The target is Importin-11-like, from Chordata.

Target sequence, possibly a single domain: MDFATASSVVLETLTKATSQDQTILKPAEQQLKQWETQPGFYSILVTIFSNHAISLNVRWLAVLYFKNGVDRYWRRTAPNMMIKESPGLIRRRAVTISEI

Starting antibody Fv, numbered sequentially along each chain: VH: QVQLVQSGAEVKKPGSSVKVSCKASGGTFSYFVIIWVRQAPGQGLEWMGRIVTILDSTNYAQKFQGRVTITADKSTTTAYMELSSLRSEDTAVYYCARLVYSNGGRALDDWGQGTLVTVSS VL: DIQMTQSPSTLSASVGDRVTITCRASQSIGSSLAWYQQKPGKAPKLLIYKASILQSGVPSRFSGSGSGTEFTLTISSLQPDDFATYYCQQLEDYPYTFGQGTKLEIK

Modelled complex:
Amino acid sequence: MDFATASSVVLETLTKATSQDQTILKPAEQQLKQWETQPGFYSILVTIFSNHAISLNVRWLAVLYFKNGVDRYWRRTAPNMMIKESPGLIRRRAVTISEI
Amino acid sequence: QVQLVQSGAEVKKPGSSVKVSCKASGGTFSYFVIIWVRQAPGQGLEWMGRIVTILDSTNYAQKFQGRVTITADKSTTTAYMELSSLRSEDTAVYYCARLVYSNGGRALDDWGQGTLVTVSS
Amino acid sequence: DIQMTQSPSTLSASVGDRVTITCRASQSIGSSLAWYQQKPGKAPKLLIYKASILQSGVPSRFSGSGSGTEFTLTISSLQPDDFATYYCQQLEDYPYTFGQGTKLEIK
């Protein structure tokens, strides 16, 4: 499944972002920041934090990027968000995560 | 069944650019991770870079950084690789391939047929 | 970059032989390794992924083993169709580098 393939790229980057080695951590965080403006990033984050086979530290980081990006994405796109994604749908996914 | 069909062979002069296309059929192209690999005559395989289509996210091997641009057009389900400032050592067959992730492992399962780019005066 | 080193560079063998091709990584790649077969004028074909999992449609005479830094591809009984060049590739970290190849020739 190609969604799993795309998700594995994000998972690898999130895993690197949990590293204590700054030469690994810093490029990973910069990549994640660039993805924050891509709607598909949030769909992928949901699959990562929902997957109980993934380590808790990585799942937690996925939740943090999702929550922070929902806040920024909603604020940035709310006046003109007619076609792409509903802020309500994004917020519902965030609420579901917090109940974990 | 995913198929990748590449554009035809090209002859280029040093200093020019080439843009190779990779048309996908089957699967859901917006989720594809497309990898570009080249092979000089009589030589091995060399990884150039990749694009994660849904993220519009590229990663290039350092050797090609600044000269390669990989793009994807979701409306035509086509990926592109453009290599600029061509030199004779860029003469190679260029492949696109689809990355797959299955059973916790990654691999290049589907390959295009290859595109010969010849750089000569 | 993770360097992948194959041995031997060229291997001569006869139909029916058992052959082994080795691939070494410059650092641990866990099991993130694939093997490909390439015939002249053709694109590579995936044989094995995750070091040991056989791709669908690949004959069972092909097998892979190893983890960490050392990996092998084995063909248990060489067939005429198996004379080709073989490549390993690590898919642990970018760039996803290949070994230099092993050309398997008829003796």

All structures and changes in binding described here are computational predictions, not measurements.

## Candidate 1: heavy-chain 31

Heavy-chain Y31→Q is predicted to be advantageous relative to the starting design. In CDR-H1, the tyrosine rests against target D2 and F3, and glutamine keeps both contacts. Elsewhere, heavy-chain I54 now meets target F3, and heavy-chain R106 gains a hydrogen bond to the backbone of target S8. The aromatic ring appears unnecessary, and a slimmer polar side chain may let the neighbouring loops settle more closely. The substitution is carried forward.

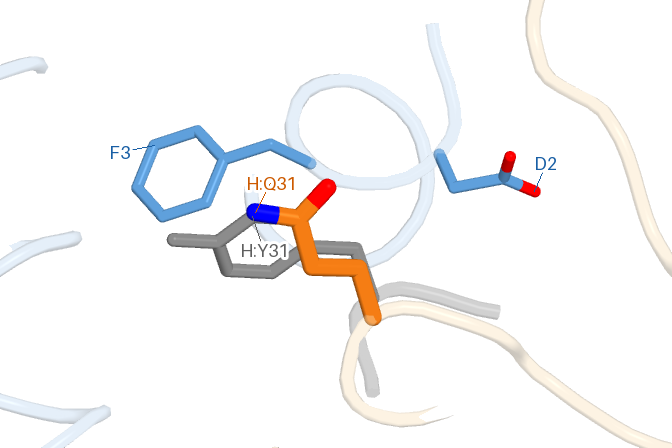
Heavy-chain Y31→Q beside target D2 and F3, with the old side chain gray, the new one orange and the target residues blue. The close-ups each come from a single predicted structure, whose polar contacts are dashed; the description keeps to bonds found in a majority of the models.

## Candidate 2: heavy-chain 106

Heavy-chain R106→F is expected to reduce affinity compared with the best design so far. This CDR-H3 arginine forms a salt bridge with target E12 and a hydrogen bond to the backbone of target S8. Phenylalanine can make neither and lies against target M1, T5 and V9. Heavy-chain V52 also loses target A6, and heavy-chain L55 loses target I44. In this setting the new packing apparently fails to repay the losses, and candidate 1 is retained.

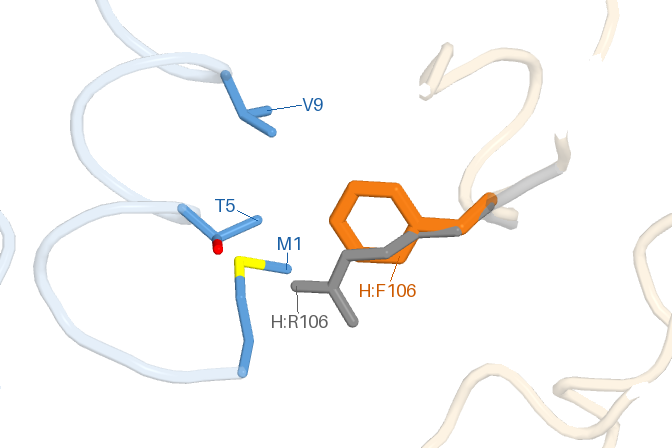
Heavy-chain R106→F with target M1, T5 and V9, the old binder superimposed on the new pose.

## Candidate 3: heavy-chain 106, light-chain 92

Heavy-chain R106→F + light-chain E92→K is predicted to be damaging. The arginine's polar bonds again disappear, and this time the ring meets only target S8. In CDR-L3, light-chain E92 grazes target E12, and the lysine only skims target E12 and K16, so reversing the charge supplies no replacement salt bridge. CDR-H1 also loosens: heavy-chain Q31 leaves target D2 and F3, and heavy-chain F32 leaves target D2. These losses plausibly explain the result, and neither substitution is kept.

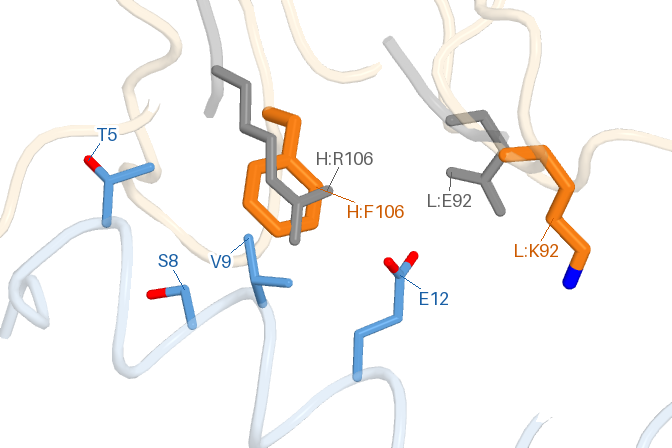
Heavy-chain R106→F + light-chain E92→K near target T5, S8, V9 and E12.

## Candidate 4: heavy-chain 32

Heavy-chain F32→Y is expected to reduce affinity sharply. The CDR-H1 phenylalanine sits against target D2, whereas tyrosine holds no lasting contact and the binding pose shifts. Only a hydroxyl has been added, which suggests that the site has little room for a longer ring with a polar tip. Candidate 1 remains the best design so far.

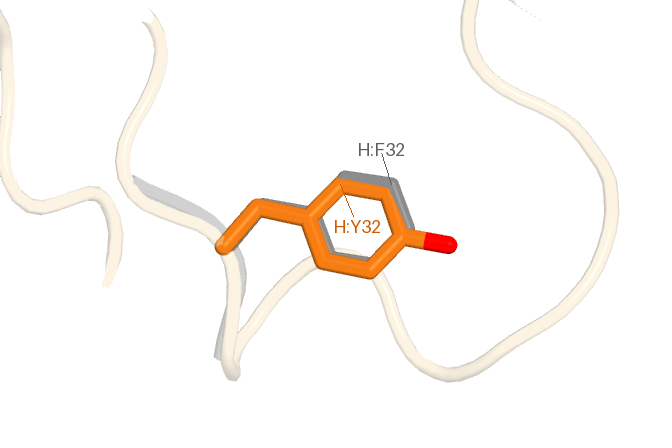
Heavy-chain F32→Y, with the old binder overlaid on the new pose and no target residue near enough to draw.

## Candidate 5: heavy-chain 32 and 103

Heavy-chain F32→M + N103→G is expected to enhance affinity. Methionine preserves the contact with target D2, and its flexible, nonpolar side chain may fit more easily than a ring. Heavy-chain position 103 has no persistent target contact before or after, so any effect of glycine is probably on the shape of CDR-H3. Heavy-chain L55 loses its packing with target I44, as does heavy-chain R98 with target D2. The contacts do not explain the gain, and neither substitution can be credited alone. Both are carried forward.

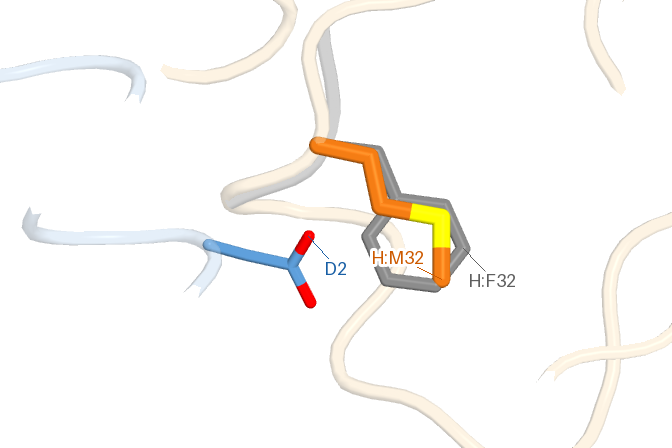
Heavy-chain F32→M next to target D2.

## Candidate 6: heavy-chain 102 and 106, light-chain 92

Heavy-chain S102→E + heavy-chain R106→F + light-chain E92→K is predicted to be strongly damaging. In the best design so far, the arginine hydrogen-bonds to both the backbone and side chain of target S8 and pairs with target E12. Phenylalanine trades these bonds for packing against target S8 and V9. The new CDR-H3 glutamate merely brushes target M1, and the lysine stays at the fringe of target E12 and K16.

Heavy-chain R98 regains its packing with target D2, and light-chain D93 escapes the like charge of target E12, but heavy-chain I54 loses target F3. The uncompensated polar bonds are a likely cost. Candidate 5 is retained.

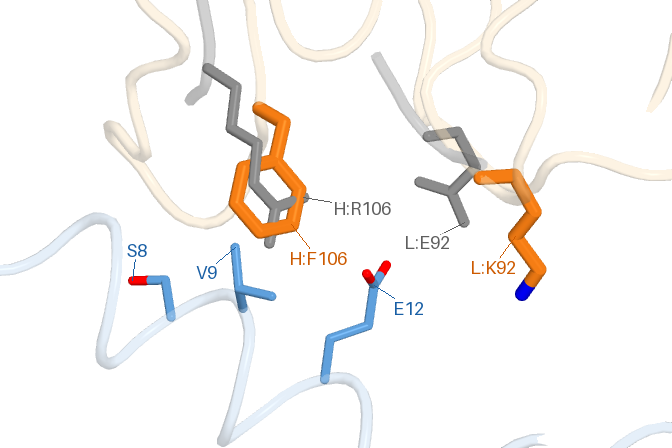
Heavy-chain R106→F + light-chain E92→K with target S8, V9 and E12.

## Candidate 7: heavy-chain 106

Made alone on candidate 5, heavy-chain R106→F is expected to reduce affinity greatly. The bonds to target S8 and E12 give way to ring contacts with target M1, T5 and V9, and the antibody adopts a different pose. The arginine seems to help fix the orientation in this background, and it stays in the design.

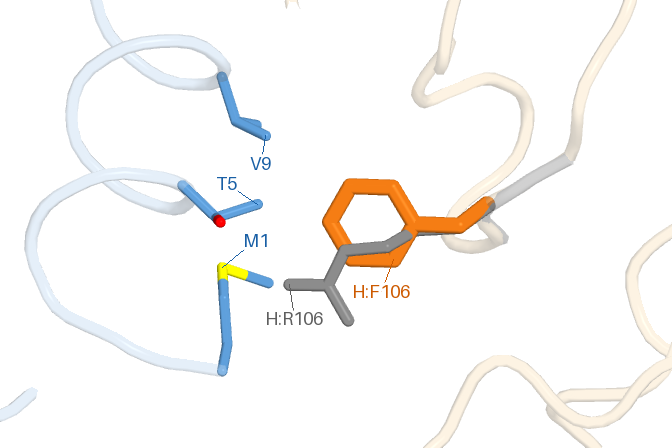
Heavy-chain R106→F beside target M1, T5 and V9, with the old binder aligned to the new pose.

## Candidate 8: heavy-chain 99

Heavy-chain L99→I is predicted to be severely damaging. Both side chains contact target T5 from CDR-H3, so the contacts offer no explanation. One possibility is that isoleucine, which branches closer to the backbone, disturbs the loop's shape despite having the same size as leucine. Candidate 5 is still the best design so far.

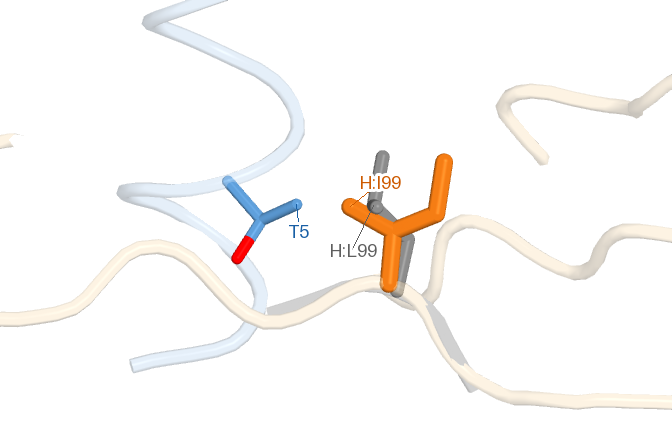
Heavy-chain L99→I against target T5.

## Candidate 9: heavy-chain 58

Heavy-chain T58→H is expected to reduce affinity. The CDR-H2 threonine has a marginal contact with target Q31, which histidine does not maintain. Heavy-chain S57 and N59 gain hydrogen bonds to target Q31, and heavy-chain Y101 reaches target A4. These gains leave the decline unexplained and show that added contacts need not improve a prediction. The substitution is dropped.

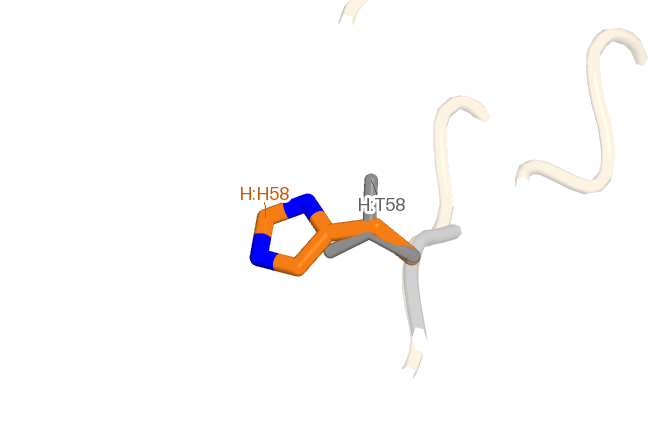
Heavy-chain T58→H, with no target residue close enough to show.

## Candidate 10: heavy-chain 106, light-chain 92 and 94

Heavy-chain R106→F + light-chain E92→K + light-chain Y94→A is predicted to be advantageous. In place of the arginine's polar bonds, phenylalanine now lies along one face of a target helix, against T5, S8, V9 and E12. Light-chain position 92 still only grazes target E12. In CDR-L3, the tyrosine had brushed target V9, while alanine has no regular contact. Heavy-chain S57 gains a hydrogen bond to target Q31, and heavy-chain V52 loses target A6 and V9.

Removing the bulky tyrosine may give the phenylalanine room to seat, since every earlier candidate with this phenylalanine kept light-chain Y94. That remains an inference, because no pair of candidates differs by the alanine alone. All three substitutions are carried forward.

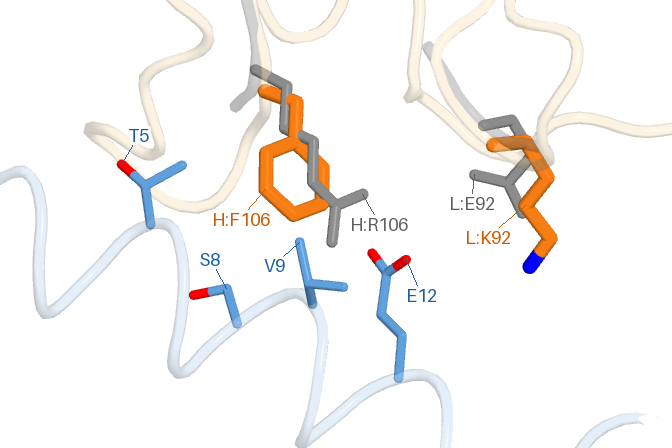
Heavy-chain R106→F + light-chain E92→K alongside target T5, S8, V9 and E12.

## Candidate 11: heavy-chain 31, 100 and 101

Heavy-chain Q31→V + V100→T + Y101→F is expected to reduce affinity substantially. The pose changes, taking heavy-chain position 31 from target D2 and F3 to target L11 and E12, with a backbone hydrogen bond to target S8. In CDR-H3, threonine gives up the valine's contact with target M1. The tyrosine had rested on target T5 and S8, bonding to T5 through its backbone, whereas phenylalanine meets target V9 and W35. Losing the hold on the target's first residues probably matters, though no single substitution can be blamed. Candidate 10 is retained.

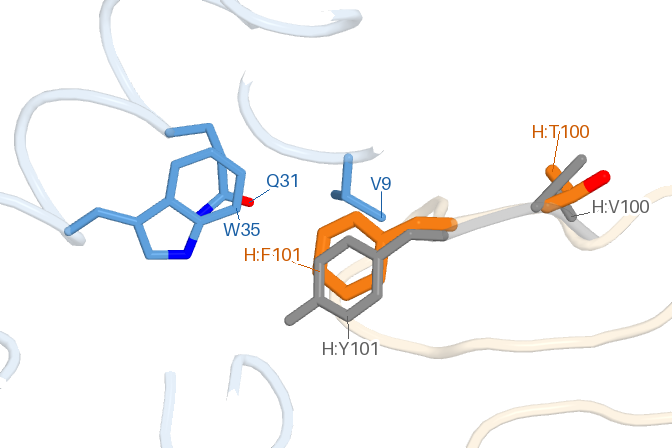
Heavy-chain V100→T + Y101→F with target V9, Q31 and W35, the old binder superimposed on the new pose.

## Candidate 12: heavy-chain 31, 98 and 100

Heavy-chain Q31→N + R98→V + V100→Q is predicted to be damaging. CDR-H3 loses the arginine's salt bridge with target D2 and the original valine's contact with target M1, and neither replacement engages the target consistently. In an altered pose, asparagine sits against target L11 and E12 instead of D2 and F3. It hydrogen-bonds to target E12 and T15 and, through its backbone, to target S8. These new bonds apparently cannot make up for the lost anchoring, and none of the substitutions is kept.

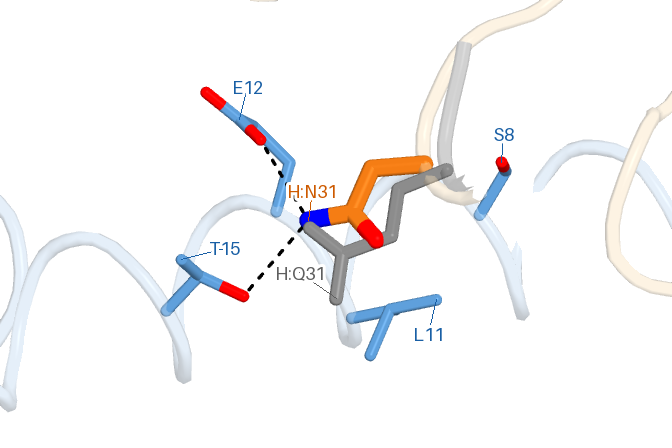
Heavy-chain Q31→N near target S8, L11, E12 and T15, with the old binder overlaid on the new pose.

## Candidate 13: heavy-chain 28 and 98

Heavy-chain T28→H + R98→F is expected to reduce affinity steeply. Beforehand, the CDR-H1 threonine lightly touches target D2 and the arginine forms a salt bridge with it. The variant cannot be placed reliably on the target, so its contacts are unknown. Removing the aspartate's positive partner is a plausible cause, though the histidine may contribute. Candidate 10 remains the best design so far.

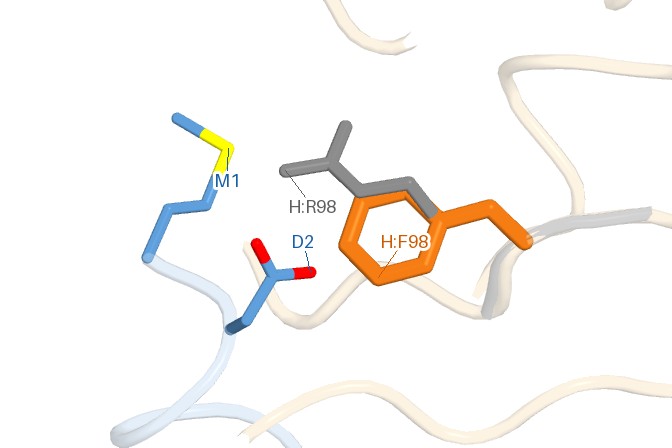
Heavy-chain R98→F with target M1 and D2, the variant placed on the earlier design's pose.

## Candidate 14: heavy-chain 55

Heavy-chain L55→F is predicted to be highly damaging. The CDR-H2 leucine nestles against target W35 and F41, and phenylalanine extends this to target V10, Q38 and I44. Heavy-chain V52 regains target A6. However, heavy-chain Q31 moves from target D2 and F3 to target A4 and a backbone hydrogen bond with A6, while heavy-chain M32 loses target D2. The larger ring seems to gain local contact by displacing CDR-H1. Leucine stays.

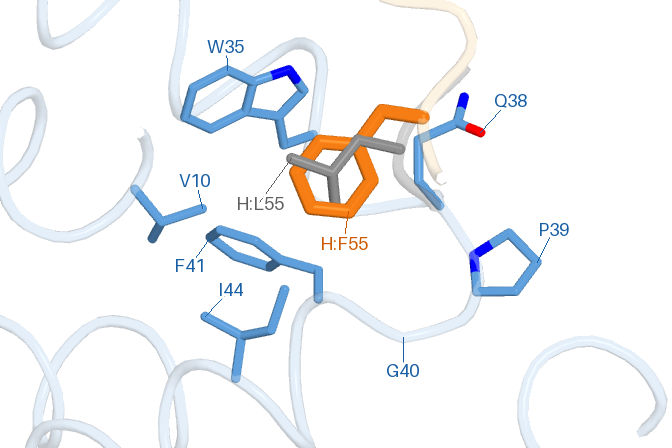
Heavy-chain L55→F among target V10, W35, Q38, P39, G40, F41 and I44.

## Candidate 15: heavy-chain 54 and 55

Heavy-chain I54→P + L55→Y is expected to reduce affinity by a wide margin. The isoleucine had bridged target F3 and G40, with the leucine against target W35 and F41. In the changed pose, proline meets target S8 and L11, and tyrosine meets target S7. CDR-H2 thus gives up these hydrophobic contacts, perhaps because of proline's backbone constraint, tyrosine's bulk or both. Neither substitution is kept.

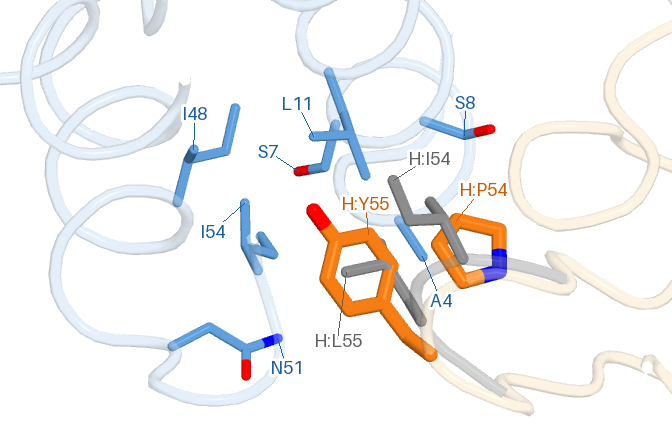
Heavy-chain I54→P + L55→Y with target residues including S7, S8 and L11, the old binder aligned to the new pose.

## The resulting design

Candidate 10 is the best overall, with predicted binding far better than that of the starting design. It carries heavy-chain Y31→Q + F32→M + N103→G + R106→F and light-chain E92→K + Y94→A.

Final sequence: VH: QVQLVQSGAEVKKPGSSVKVSCKASGGTFSQMVIIWVRQAPGQGLEWMGRIVTILDSTNYAQKFQGRVTITADKSTTTAYMELSSLRSEDTAVYYCARLVYSGGGFALDDWGQGTLVTVSS VL: DIQMTQSPSTLSASVGDRVTITCRASQSIGSSLAWYQQKPGKAPKLLIYKASILQSGVPSRFSGSGSGTEFTLTISSLQPDDFATYYCQQLKDAPYTFGQGTKLEIK

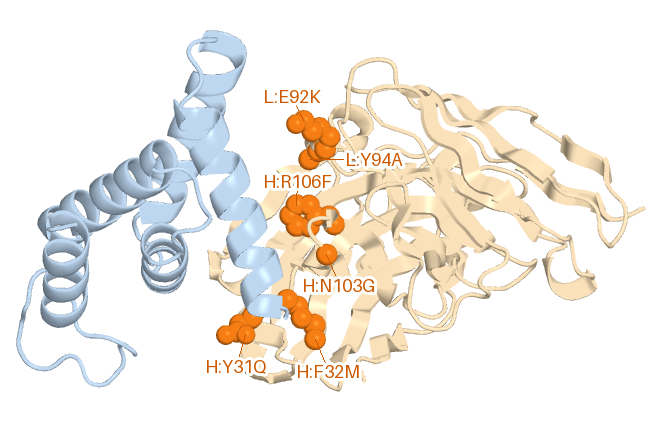
The whole final complex, with the target pale blue, the binder pale orange and the side chains that differ from the start as orange spheres.

## What the predictions favor

The predictions favor a binder that holds the target's first residues. Heavy-chain Q31 covers target D2 and F3, flexible heavy-chain M32 sits beside D2, and heavy-chain R98 gives that aspartate a positive partner. Heavy-chain V100 meets target M1, while heavy-chain V33, L99 and Y101 surround target T5.

The hydrophobic patch of target F3, G40, W35 and F41 appears to suit the medium-sized aliphatic side chains of heavy-chain I54 and L55. Beside them, small, polar heavy-chain S57 hydrogen-bonds to target Q31 and W35. Acidic light-chain D93 pairs with target K16.

Heavy-chain position 106 can engage target S8 and E12 through arginine's polar bonds or phenylalanine's packing. The ring is favored only in the combination with light-chain K92 and the small A94.

In the heavy chain, the predictions argue against introducing that ring alone, and against tyrosine at 32, aromatics at 55, histidine at 58, isoleucine at 99 and combinations that remove R98. They also disfavor extra contacts won at the cost of pulling CDR-H1 away from target D2 and F3.